How does an antibody grip a surface where acidic side chains lie among exposed hydrophobic ones? A carboxylate gives up water when it is covered and needs a polar partner in return, while a nonpolar neighbor a few atoms away calls for close packing. The target here, a bacterial acyl carrier protein, presents such a mixture across its helices and adjoining loops. All structures and binding effects described below are computed, with none measured.

Target sequence: MNRDAIFDVLVGHTREILPELGDRQIRSEDRLADLGANSVDRAEIVMLTLESLSLRLPLVETSGPNNLGELADLLHARLQHA

Starting antibody Fv: VH: QVQLQESGPGLVKPSETLSLTCTVSGFSISLALLHWVRQAPGKGLEWLGVIDVFGKTKYNTPFTSRLTISVDTSKNQFSLKLSSVTAADTAVYYCARRSHNPLEHWGQGTLVTVSS VL: EIVLTQSPDFQSVTPKEKVTITCRASQSVGIRLHWYQQKPDQSPKLLIKHASTLLSGIPSRFSGSGSGTDFTLTINSLEAEDAATYYCQQNYNDLATFGQGTKLEIK

Numbering runs sequentially along each chain, and antibody residues are marked VH or VL. Each step mutates the template, meaning the best design so far, and is judged against it.

The first step combines VH L33K in CDR-H1 with VH F54K in CDR-H2, and the variant scores far below the template. Originally, VH L33 rests against target V40, A43 and E44, while VH F54 covers target L59 and V60. The variant cannot be placed reliably, so its contacts are unknown. Two charges probably fit poorly on these largely nonpolar patches, though the cost cannot be divided between them.

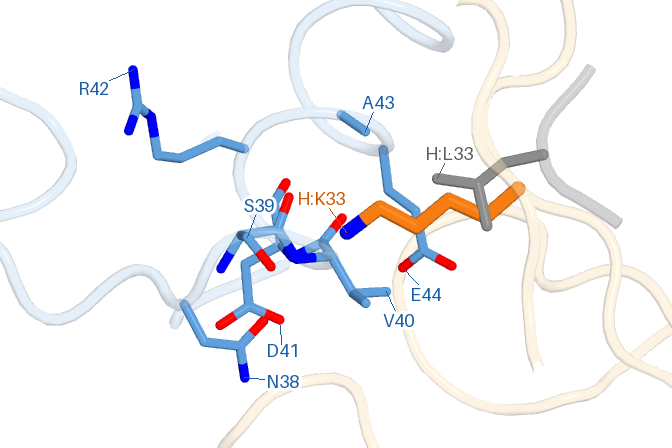
VH L33K overlaid on the template's pose near target V40, A43 and E44, with the old side chain gray, the new one orange and target residues blue. Each close-up shows one of several predicted models, with close polar atoms joined by dashes; some don't hold up in repeat predictions, and the text doesn't count them.

VL R32L, in CDR-L1, is predicted to bind worse. The arginine lies against target P19 and E20 and forms salt bridges with E20 and D41. No dependable pose emerges for the variant, but leucine cannot pair with either acid, which likely explains the loss.

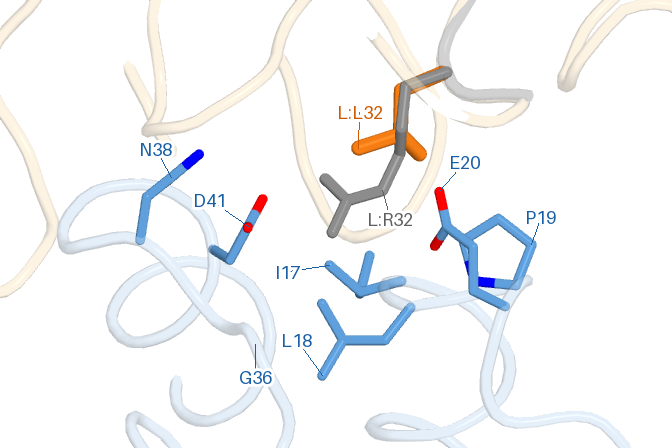
VL R32L overlaid on the template's pose beside target P19, E20 and D41.

Pairing VH L33R with VL R32L is predicted to destabilize the complex severely. The binding geometry is again uncertain. Since the drop exceeds that of VL R32L alone, arginine seems to be a poor replacement for the leucine on target V40 and A43, even with target E44 nearby.

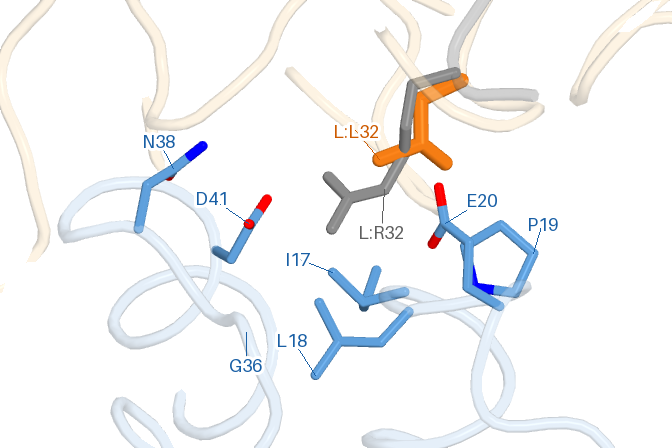
VL R32L from the double mutant, overlaid on the template's pose near target P19, E20 and D41.

With VH S99M in CDR-H3 and VL I31F in CDR-L1, the design scores level with the template. Methionine packs against target L48, which serine only grazes. Phenylalanine keeps the contact with target P19 and adds packing and a backbone hydrogen bond to E20, while the VH H100 backbone bonds to target E44. However, VH R97 loses its salt bridge to target E51, and VH R98 leaves target I17. Gains and losses may cancel, and neither mutation is kept.

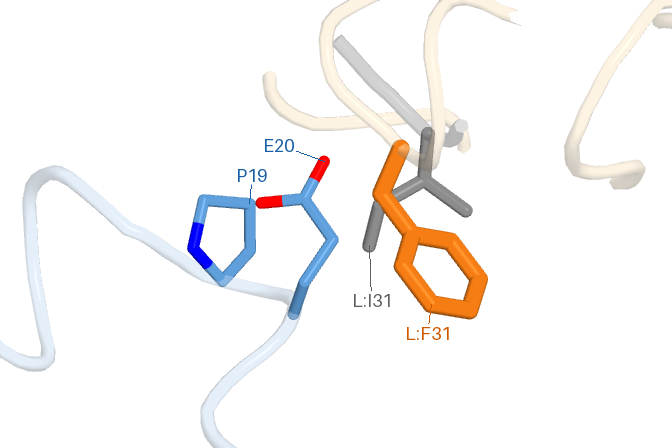
VL I31F beside target P19 and E20.

The combination of VH L33D and VL R32G is predicted to be harmful. Without a trustworthy pose, only the chemistry can guide us: aspartate brings a negative charge toward target E44, and glycine removes the side chain that bridges target E20 and D41. Either could contribute.

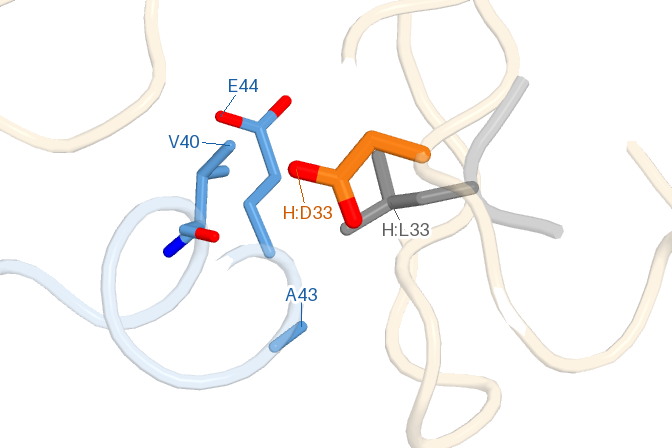
VH L33D overlaid on the template's pose near target V40, A43 and E44.

Next come VL R32K and, in CDR-L3, VL D94H, which together are predicted to bind much worse. In the template, VL D94 touches target N38 and hydrogen bonds to both the backbone and side chain of S39. The variant's placement is unresolved. Histidine may fail to reproduce those bonds, and lysine, although positive, lacks arginine's broad array of hydrogen bond donors.

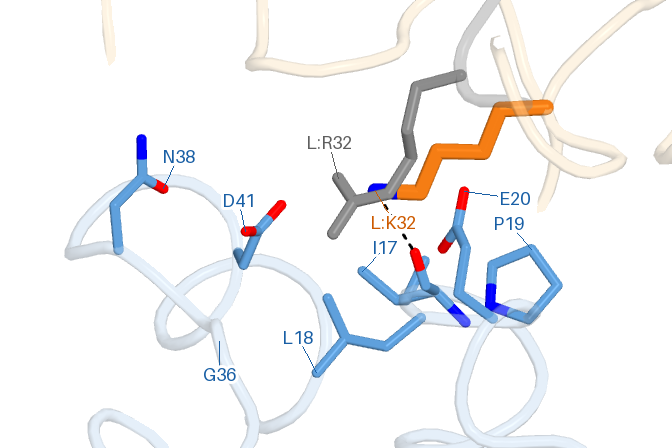
VL R32K with target P19, E20, N38 and D41.

VH H35R, in CDR-H1, is predicted to be harmless but brings no gain, so the template stays. Histidine scarcely reaches target E44, whereas arginine forms a salt bridge with it. Packing also shifts: VH V53 gains target A43, VL D94 gains target V40, and VH F54 trades target L59 for S63. The new ion pair may only repay the cost of stripping water from its charges.

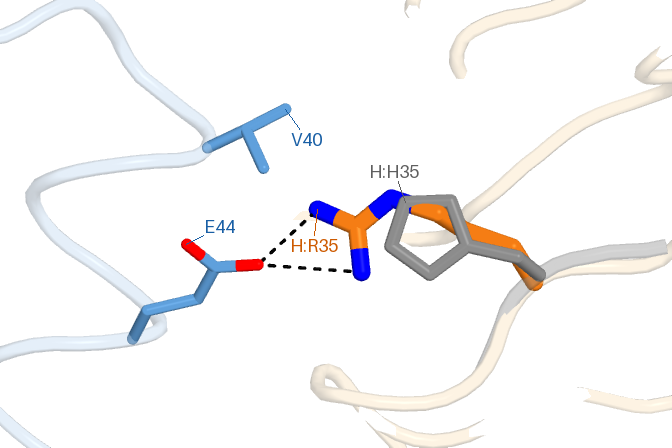
VH H35R near target V40 and E44.

VL I31L is predicted to stabilize the complex greatly, and this variant becomes the template. Isoleucine packs only on target P19; leucine also packs on E20 and makes a backbone hydrogen bond to it. VL R32 gains a bond to the backbone of target G36, and the VH H100 backbone gains one to target E44. The VH R97 salt bridge is lost, as is packing of VH L33 on target A43 and VH R98 on target I17.

Moving the side chain's branch away from the backbone may let the loop settle more closely. Yet phenylalanine, tried alongside VH S99M, makes similar contacts with no net benefit, so contacts alone do not explain the size of the gain.

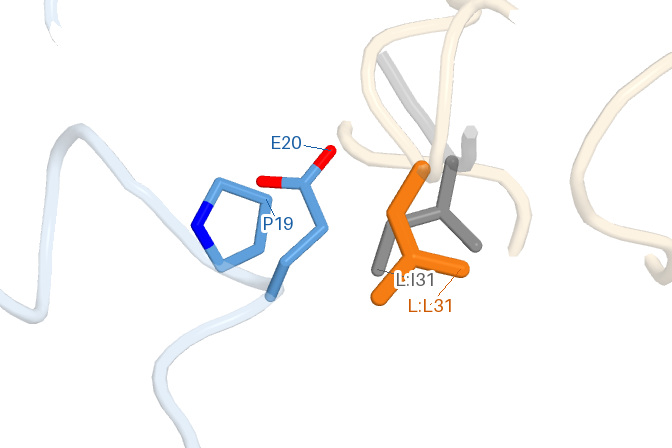
VL I31L beside target P19 and E20.

In CDR-H2, VH D52L with VH V53L scores about the same as the new template and is not kept. VH L52 adds target V40 to the existing A43 contact, and VH L53 swaps target M47 for P58 while staying on L59. VH L33 shifts from target V40 to A43, and VH H100 loses its bond to target E44. The leucines seem mainly to redistribute packing.

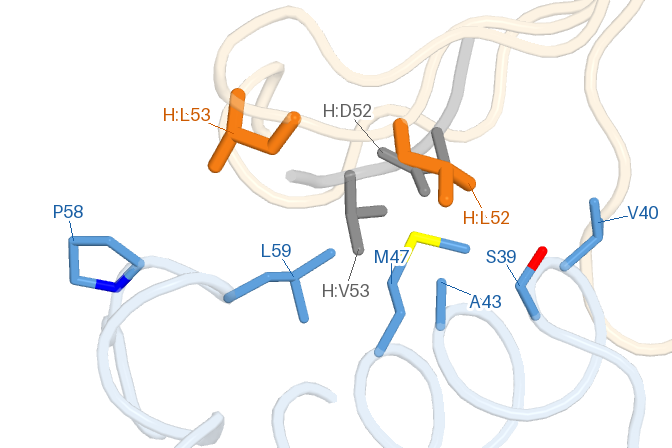
VH D52L and V53L among target V40, A43, M47, P58 and L59.

A variant carrying VH V50I in CDR-H2 and VH R98Y in CDR-H3 is predicted to bind far worse. Isoleucine firms up a marginal contact with target V40, and tyrosine lies against target I17 and E44. Gone are the arginine's salt bridges to target D41 and E44, the VH H100 bond to target E44, and VL R32 packing on target E20. Lost charge pairing is the likeliest cause, although neither mutation is tested alone.

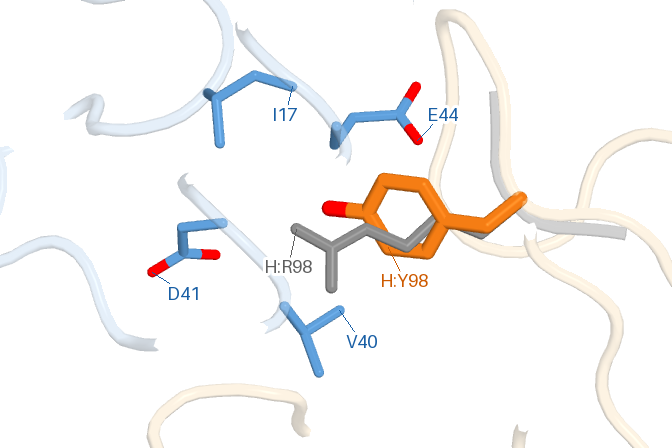
VH R98Y with target I17, V40, D41 and E44.

Also in CDR-H3, VH H100M plus VH N101Y is predicted to be very harmful. Methionine preserves histidine's packing on target E16 and L48, but the hydrogen bonds to E16 and E44 disappear. Asparagine only brushes target E44, and tyrosine finds no lasting partner. VH L33 also slips off target V40. Packing alone apparently cannot replace this loop's polar contacts, and the added bulk may disturb its shape.

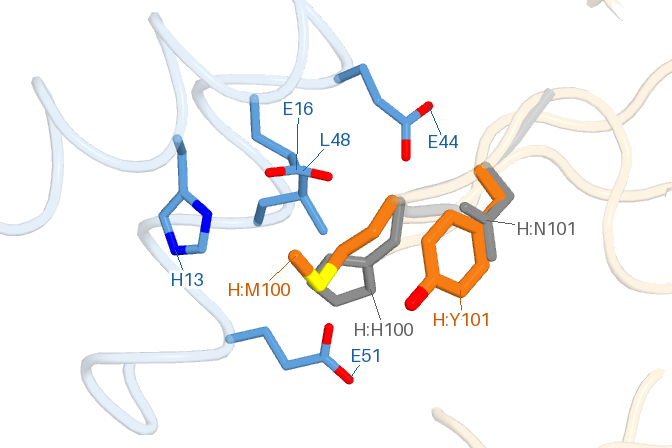
VH H100M and N101Y near target E16, E44 and L48.

Mutating CDR-L1 with VL G30R and VL R32N gives a design that scores far below the template. VL R30 forms a salt bridge to target E20, which glycine hardly contacts, and the VH N101 backbone bonds to target E44. But VL N32 only skims the surface, giving up arginine's links to target E20, D41 and G36, and VL L31 loses its bond to target E20. An arginine two positions away seems unable to do the same job.

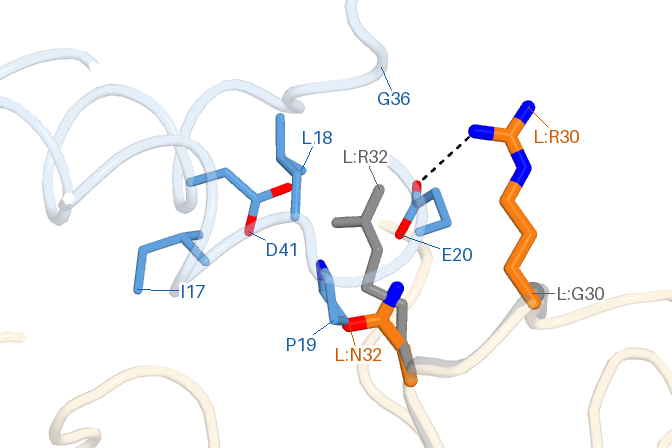
VL G30R and R32N with target P19, E20, G36 and D41.

VH L31Y, in CDR-H1, is predicted to leave binding about unchanged and is not carried forward here. Leucine contacts target M47; tyrosine instead reaches L50, E51 and L55 and hydrogen bonds to the L55 backbone. Meanwhile VH L33 loses target V40 and VH H100 loses its bond to target E44, which may offset the gain.

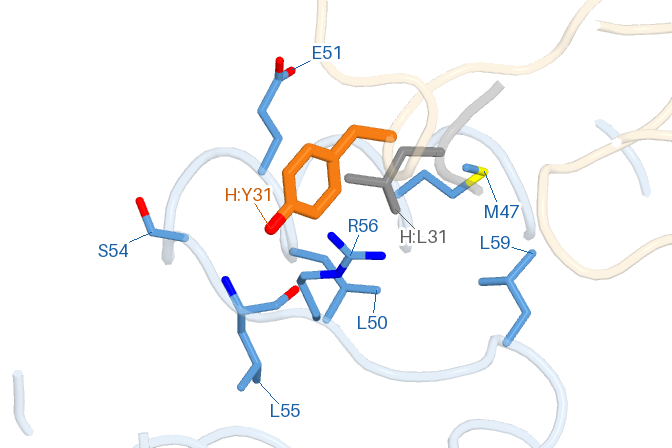
VH L31Y near target M47, L50, E51 and L55.

VH V53G together with VH F54D is predicted to bind better, and both enter the template. Glycine gives up valine's packing on target M47 and L59. Where phenylalanine touches target A43 and L59, aspartate sits against P58 and L59 and hydrogen bonds to the backbone of L59 and V60. VH D52 also gains target L59. Hydrophobic residues can thus offer backbone NH groups to a carboxylate. Glycine may provide room for that approach, but the credit belongs to the pair.

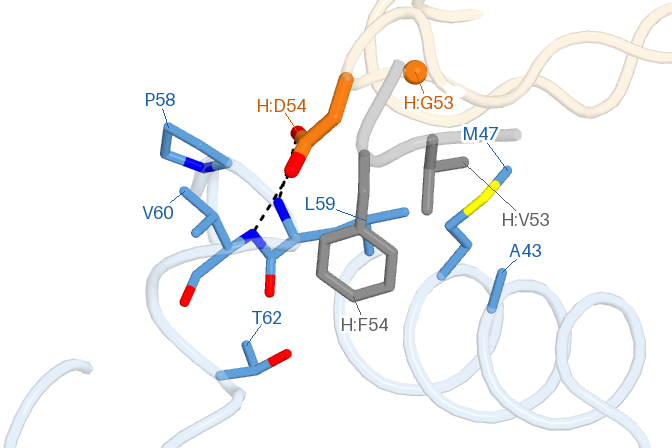
VH V53G and F54D with target M47, P58, L59 and V60.

VL G30N with VL R32K is predicted to destabilize the complex strongly. Asparagine, like glycine, has little contact with target E20. Lysine retains the salt bridge to target D41 but loses the one to E20, the bond to G36 and arginine's packing. The backbone bonds from VL L31 and VH H100 vanish too. As in the other variants at VL position 32, the inference is that arginine's shape matters along with its charge.

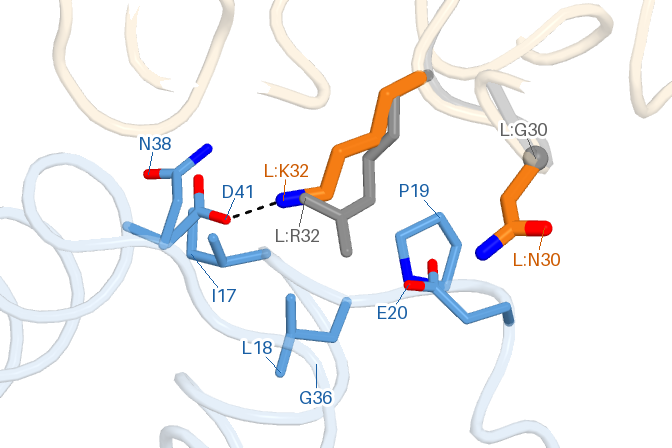
VL G30N and R32K near target E20, G36 and D41.

Combining VH L31Y with VH N101G is predicted to be helpful, and the pair is adopted. Tyrosine keeps the contacts that leucine now has with target L50 and E51, leaves M47, and bonds to the L55 backbone. Glycine replaces an asparagine with no stable target contact and bonds through its backbone to target E44. VH H100 gains target I17, while VL R32 loses target L18. Since VH L31Y alone is neutral on an earlier template, the benefit may come from glycine, from the pairing or from the altered CDR-H2 context.

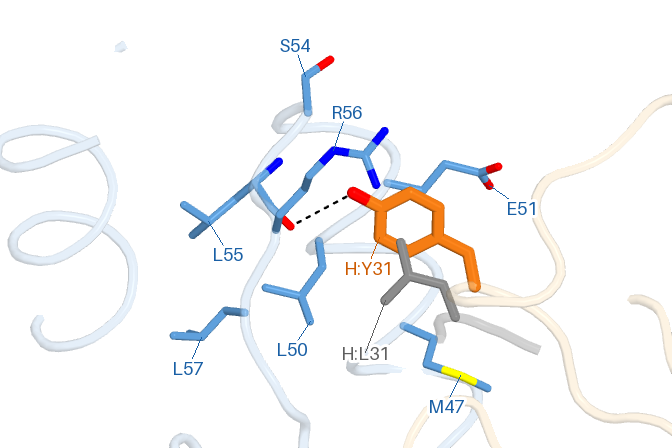
VH L31Y beside target L50, E51 and L55.

In CDR-L3, VL N93L with VL D94S scores on a par with the template, which is retained. VL position 93 loses its backbone bond to target N38. Serine still hydrogen bonds to target S39 but lacks aspartate's packing on N38 and V40, and VH H100 leaves target I17. This tolerance suggests that a negative charge is dispensable at VL position 94, perhaps as long as the hydrogen bond survives.

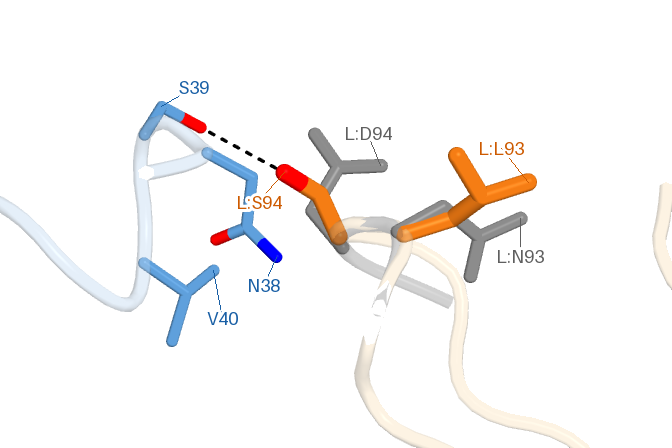
VL N93L and D94S with target N38, S39 and V40.

The best design overall carries VL I31L and VH L31Y, V53G, F54D and N101G. It is predicted to bind far better than the start, with a confidently modelled interface.

Final sequence: VH: QVQLQESGPGLVKPSETLSLTCTVSGFSISYALLHWVRQAPGKGLEWLGVIDGDGKTKYNTPFTSRLTISVDTSKNQFSLKLSSVTAADTAVYYCARRSHGPLEHWGQGTLVTVSS VL: EIVLTQSPDFQSVTPKEKVTITCRASQSVGLRLHWYQQKPDQSPKLLIKHASTLLSGIPSRFSGSGSGTDFTLTINSLEAEDAATYYCQQNYNDLATFGQGTKLEIK

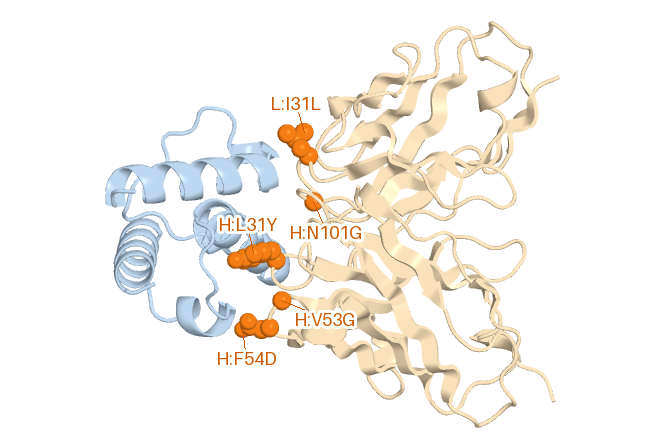
The final complex, with the target pale blue, the antibody pale orange and side chains that differ from the start as orange spheres.

Against this target, the predictions favor arginines at VL 32 and VH 98, the first pairing with target E20 and D41 and the second with D41 and E44. Around them, they favor leucine at VL 31 on target P19 and E20, and leucine at VH 33 on target V40, E44 and M47. Histidine at VH 100 and glycine at VH 101 supply hydrogen bonds to target E16 and E44. The target's backbone is engaged by tyrosine at VH 31 and by aspartate at VH 54, accompanied by glycine at VH 53. The CDR-L3 backbone holds target N38, with a small polar side chain at VL 94 bonding to target S39. The predictions argue against replacing either central arginine, even with lysine at VL 32, against charge at VH 33, and against trading the hydrogen bonds of CDR-H3 for bulk.